A surface that mixes exposed leucines and tyrosines with many acidic side chains and a few lysines poses an awkward chemical problem. Covering the greasy parts can pay, but any charge that loses its water along the way needs a new partner. The protein with UniProt accession D3E3M2 presents such a site, built largely from helices.

Target sequence: MVELRVNAGNVKNPNVHKIGIIALGSHLENHGPALPIDTDAKIASHIAFQASLESGAKFLGVIYPAHELKEINHGIHVSLEDLTDEIVKVLKSAKKFLRISSVIIVNGHGGNLPIVTTLYDIEERTGLLITLNSKIIESEGPHGGSGELSMAKALGIIDESQVENQTNLEEYGEVGLYMFGEARRNDPNIEEGALDVEENGVYVDDVYGQELLKLAINSVLLDVEKQLDSHYGY

The starting design is a helical minibinder of 101 residues, which the modelling cannot place reliably on the target.

Starting sequence: SDEELAEKIEELLERAKELVRRAIELDREGRYEEAFRLYLEAIELLLRALRKIAKALREEPDPERREELRKEIEELRREIEEYLKRAEELREILWEERAEK

Folding the sequences together gives this model.
Amino acid sequence: MVELRVNAGNVKNPNVHKIGIIALGSHLENHGPALPIDTDAKIASHIAFQASLESGAKFLGVIYPAHELKEINHGIHVSLEDLTDEIVKVLKSAKKFLRISSVIIVNGHGGNLPIVTTLYDIEERTGLLITLNSKIIESEGPHGGSGELSMAKALGIIDESQVENQTNLEEYGEVGLYMFGEARRNDPNIEEGALDVEENGVYVDDVYGQELLKLAINSVLLDVEKQLDSHYGY
Amino acid sequence: SDEELAEKIEELLERAKELVRRAIELDREGRYEEAFRLYLEAIELLLRALRKIAKALREEPDPERREELRKEIEELRREIEEYLKRAEELREILWEERAEK
């Protein structure tokens, strides 16, 4: 069996080779007519990949399945337990072959936030230190709204011919999570986002999209620094 | 309402200014990881404020008031770029310090 040279490459810090960065979906959610169903995965992958390039940490790819509240059915989702099990399976494989000791998970989807309650289980079952980074979710605003449209413009994945239709909420009620009344009643942040999209529409701003991506990339790079300091330092 | 939007914008800007003041203090003290973290938090608040000011501009009919909002947006973008640049410089310093170990 071939032995992989896991520390090969031009990196300054020998411990950064022990850090993996992986993106987390969703791949299967409607985002209105201007955005692809894999918007979350593409944004998270860009952030994770750029952070891996700048830090030298290993890029581990993208995890396909995603979780969501049952009252939000704009896509195809799995249970929190099934998502947690999939993360463990992928990370065990990565640890075995890459000799990593820690991972940063770049979360592209708000419905995945409950993973914070199972991180201890993932760490126990993999032996890895896990950091969940959801900065882009915290910063981007409503589902299918101006933040995602602006980042999609910066990434070249937007269909600009459909932007004027993005707020036809009768047909594309997933935008702003507008159609999900129970979710809106249960979470004032969801209600605020739905009202914002309904009252104010959306816009596309390439510079704003670039600034959001840079914020998120630097947030992941901060997580790399924290892992280097706390897990691999003295 | 317009009054509610203006209040939210002012709250975001004031919170961001406080974070920047603290980040600058930490930066000058050589506490670079803490400064880096606070710069990123401030930038996020400034981007939220920028989005709300852009909303106000889209809804403003008075040409003189629209010009004031455009200038405010330009000033915020310059601040965001300055803080992003400093945050990236701090990250590079932290990386170099760690590489020496």

All structures and binding outcomes here come from computation, not from experiment. Each trial mutates the best design so far, called the template.

Does R37V+R77K+R91L+L94Y bring a gain in affinity? No, it reduces predicted affinity. These mutations in binder helices 2 and 3 leave the binding geometry as uncertain as before, so contacts cannot explain the loss. The starting design remains the template.

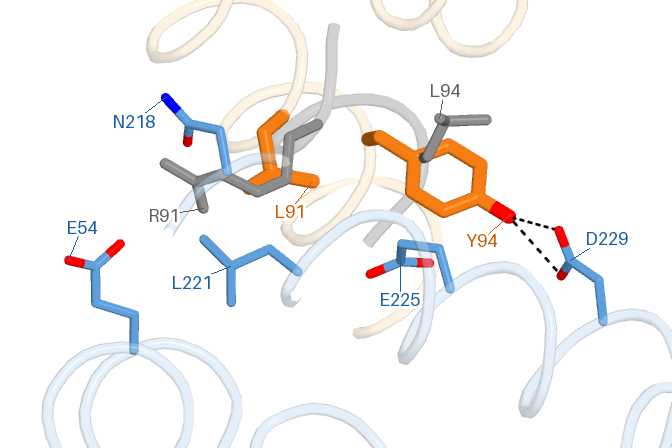
R91L and L94Y, with old side chains in gray, new ones in orange, and target residues including E54, L221 and E225 in blue. Only one of the repeated predictions is pictured each time, with dashes for its possible hydrogen bonds; only those that persist from model to model count as bonds in the text.

Where does I53L+A54W+K55R+R58E land relative to the template? Far above it in predicted binding, so it becomes the template. Helix 2 now has a definite position: binder W54 rests against target loop residue Y203, while binder R55 forms a salt bridge with target D196 and leans on target N200. Binder E58 only grazes that asparagine, and L53 has no lasting partner. An aromatic contact beside a charge pair plausibly anchors the helix, though no single mutation can take the credit.

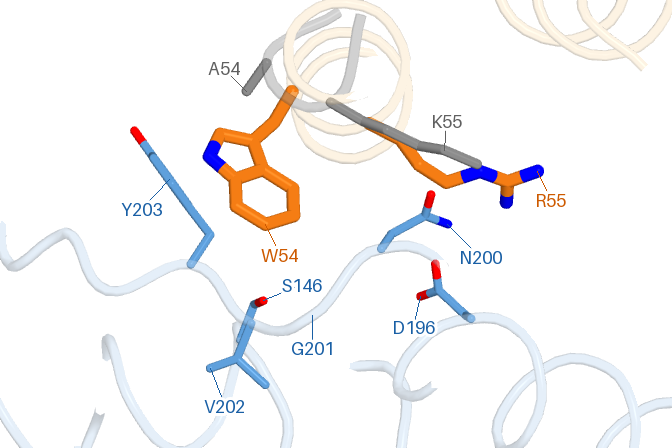
A54W and K55R with target D196, N200 and Y203.

Is R55Q bad news for binding? It is predicted to be neither good nor bad, and the template stays. Glutamine gives up the salt bridge to target D196 but hydrogen bonds to target N200, suggesting that a neutral polar side chain can serve here too.

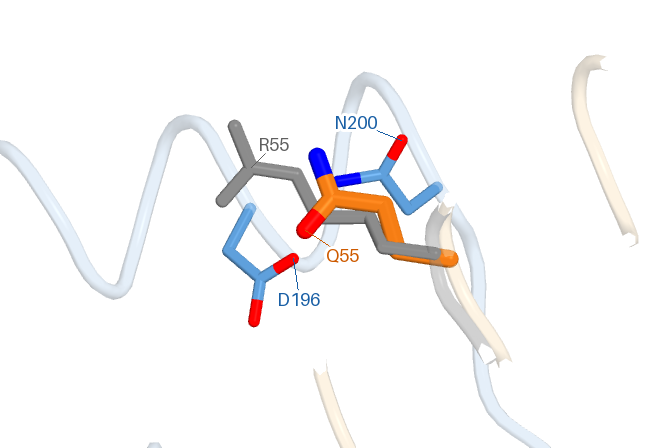
R55Q with target D196 and N200.

Where does W54Y+E59K stand against the template? Far behind in predicted binding, so it is dropped. Binder Y54 still meets target Y203 and adds a hydrogen bond to target D205, while binder K59 bonds to target N200, which the glutamate hardly reached. These reasonable-looking contacts do not account for the loss.

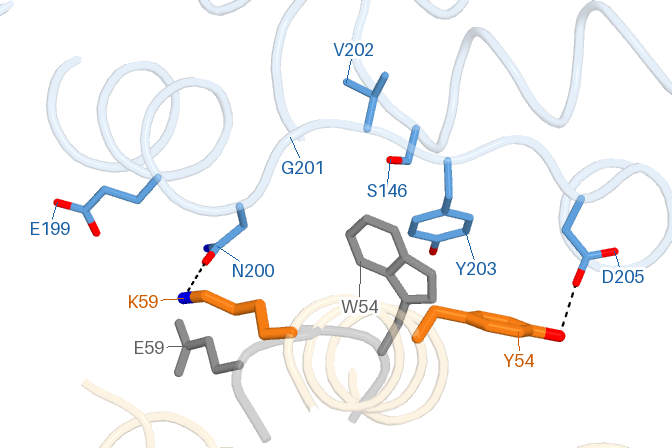
W54Y and E59K with target N200, Y203 and D205.

Is R55E+E58R a gain for affinity? No, predicted affinity falls sharply, and the template is unchanged. Binder R58 reaches the target backbone at N200 and G201, but position 55 now faces target D196 with a like charge instead of a salt bridge. Farther along helix 2, binder F36, R37 and L40 lose their contacts with target N218, L222 and L215. Repulsion between the carboxylates may be shifting the helix.

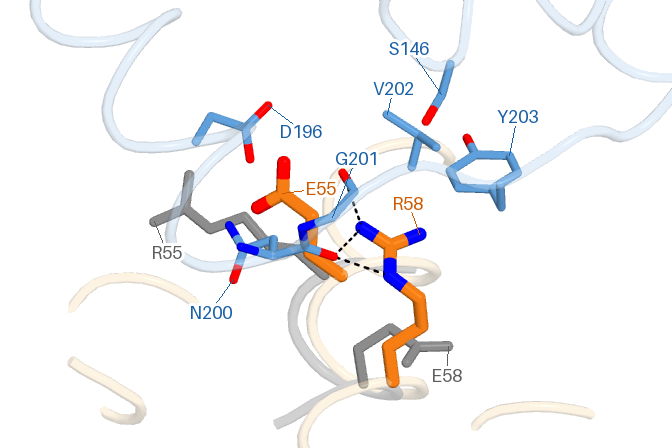
R55E and E58R with target D196, N200, G201 and Y203.

Where does R91Y+L94H land? Below the template in the prediction, so it is set aside. On helix 3, binder R91 forms a salt bridge with target E54 and a hydrogen bond with target N218. Tyrosine loses both, although it still lies against target L221. Binder H94 gains a hydrogen bond to target E225, apparently too little to compensate.

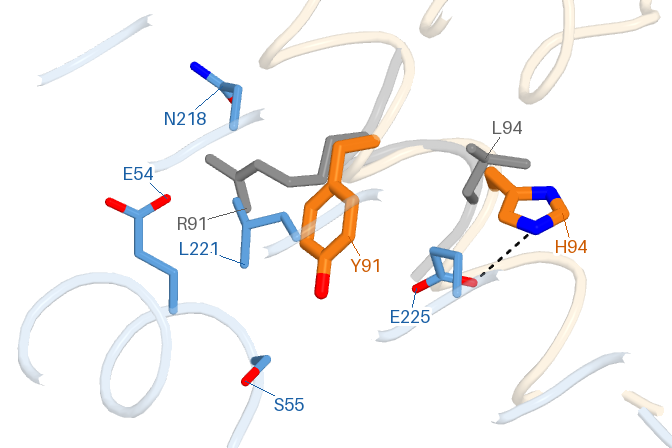
R91Y and L94H with target E54, N218, L221 and E225.

Is E58R+L84M bad news? No, it is very good news for predicted binding, and both mutations enter the template. On helix 3, M84 keeps leucine's contacts with target E211 and K214 and also reaches L215. Binder R58 settles against target N200, and binder W54 gains a hydrogen bond to target D205. Flexible methionine may fit better, and replacing an acid with arginine may suit this acidic surface, but the trial does not separate the two.

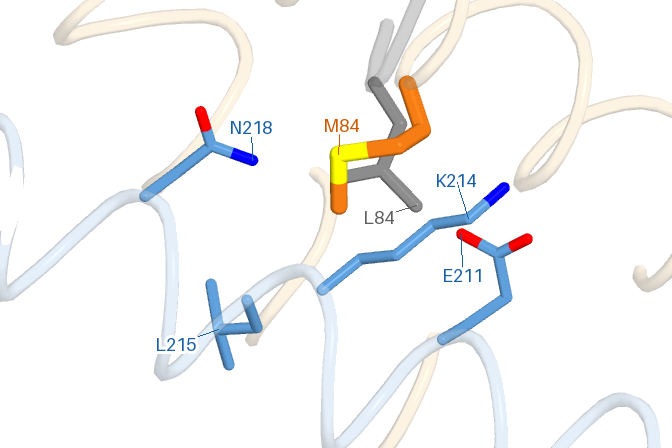
L84M with target E211, K214, L215 and N218.

Where does R37E stand? Level with the template in predicted binding, so it is not adopted. This helix 2 position keeps its contact with target L222 and gains a salt bridge to target K226. Binder W54 and R55 lose hydrogen bonds while R51 gains others, so the changes may cancel.

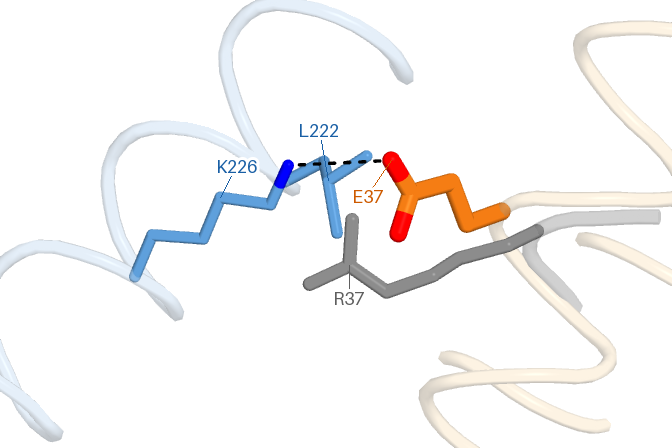
R37E with target L222 and K226.

Does R37E+E59K raise affinity? Yes, predicted affinity improves slightly, making this the template. Binder E37 again pairs with target K226, and binder R55 regains its salt bridge to target D196. Only E59K distinguishes this from the previous trial, yet lysine, like glutamate, merely brushes target N200. Any benefit may come from longer-range attraction to the acidic site.

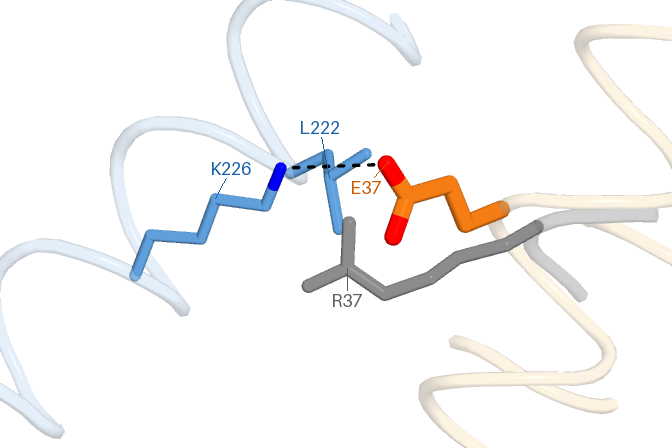
R37E with target L222 and K226.

Where does R55Q+W95E land relative to the template? On par in the prediction, and neither mutation is kept. Binder Q55 holds target D196 with a hydrogen bond in place of the salt bridge. On helix 3, W95 lies against target K12, S55 and V224, whereas glutamate pairs with target K12 but sits near the like charge of target E225. The exchange appears roughly even.

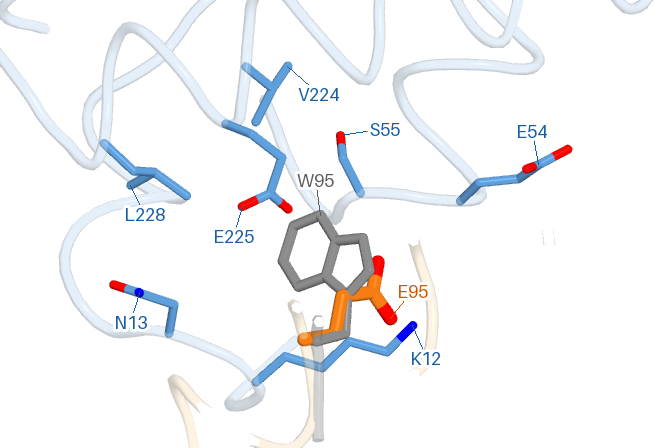
W95E with target K12, S55, V224 and E225.

Is E92A bad news for binding? No, the computed effect is neutral, and the template stays. Alanine removes a helix 3 charge close to target E54 and makes no stable contact itself. Binder R55 and R98 lose salt bridges, perhaps offsetting that relief.

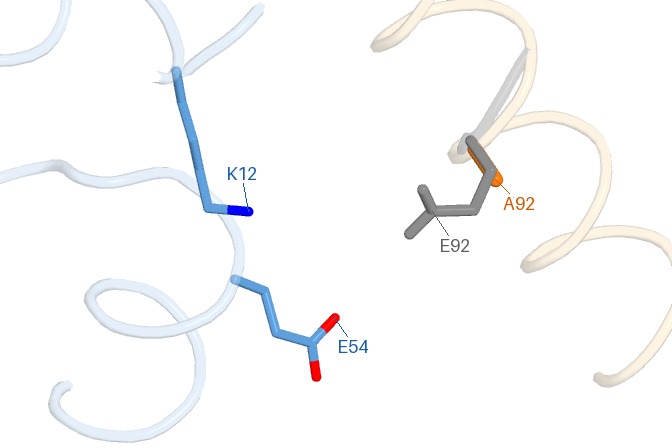
E92A with target K12 and E54.

Where does W54S+L57A+E81A stand? Slightly ahead in predicted binding, and it takes over as template. Binder S54 still touches target Y203, though without tryptophan's hydrogen bond to target D205, so a large ring seems unnecessary at this stage. Binder position 57 has no steady partner before or after. E81A gives up contact with target V207 but removes a negative charge beside target E211, a plausible source of the gain.

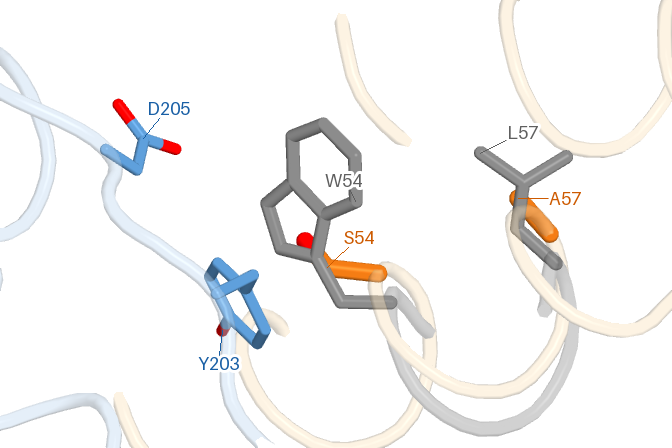
W54S and L57A with target Y203 and D205.

Does A6K+R55Q+I73V+E92A+E96A bring a gain in affinity? Yes, predicted affinity improves, and all five mutations are carried forward. Only position 55 consistently touches the target, trading its salt bridge with target D196 for a hydrogen bond and losing contact with target Y203. Since R55Q and E92A were each neutral on earlier templates, direct contacts offer little explanation. The binder's less negative overall charge may help.

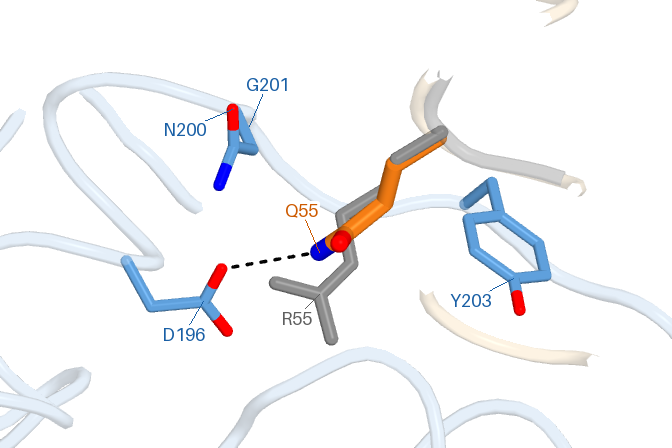
R55Q with target D196, N200 and Y203.

Where does R51I land? Slightly below the template in predicted binding, so arginine stays. On helix 2, isoleucine preserves the packing against target Y203 and Y208 and adds target S146, but cannot form the salt bridge to target D196. Arginine probably suits this spot because it offers both a hydrocarbon stem and a charged tip.

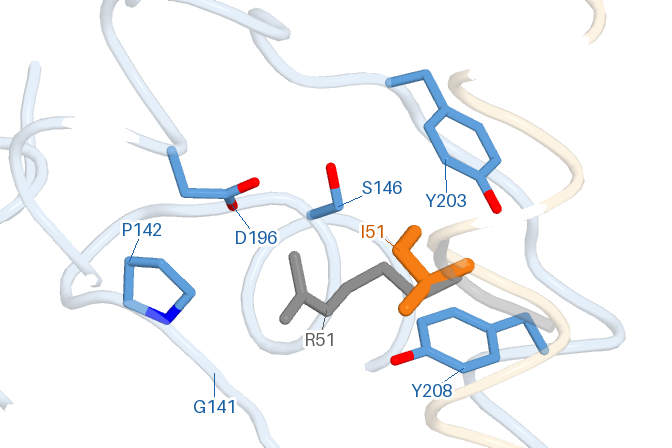
R51I with target S146, D196, Y203 and Y208.

The best design overall is the template produced by A6K+R55Q+I73V+E92A+E96A. Its interface is confidently modelled, and its predicted binding is far better than that of the start.

Final sequence: SDEELKEKIEELLERAKELVRRAIELDREGRYEEAFELYLEAIELLLRALRKLSQAARKEPDPERREELRKEVEELRREIAEYMKRAEELRAILWAERAEK

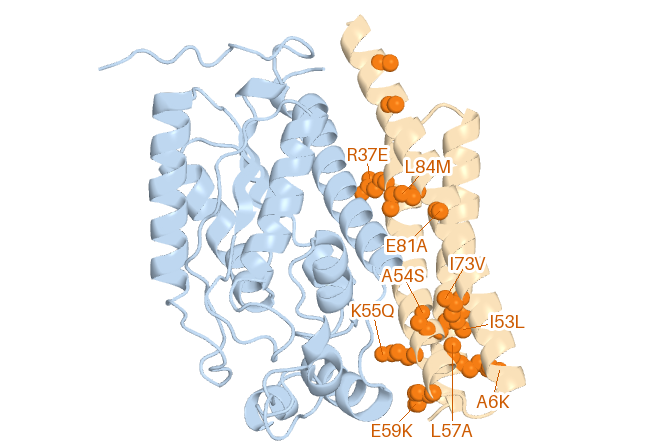
The final complex, with the target in pale blue, the binder in pale orange and side chains that differ from the start as orange spheres.

For this target, the predictions favor two binder helices that lay nonpolar side chains along its helical face. Binder F36, L40, L47, L50 and M84 cover the stretch containing target Y208, L212, L215 and L222, and binder W95 extends the cover to target V224 and L228. Around this core, they favor matched charges, notably binder R51 with target D196 and binder R91 with target E54. Binder E37, E44, R77 and R98 also form salt bridges, with target K226, K135, D205 and E225 respectively.

Near target N200 and Y203, the favored designs carry glutamine or arginine at binder position 55, basic residues at 58 and 59, and serine or tryptophan at 54. The predictions argue against an acid at binder position 55, and more tentatively at 81, and against tyrosine at 54 or 91, although each of these warnings comes from mutations made in combination.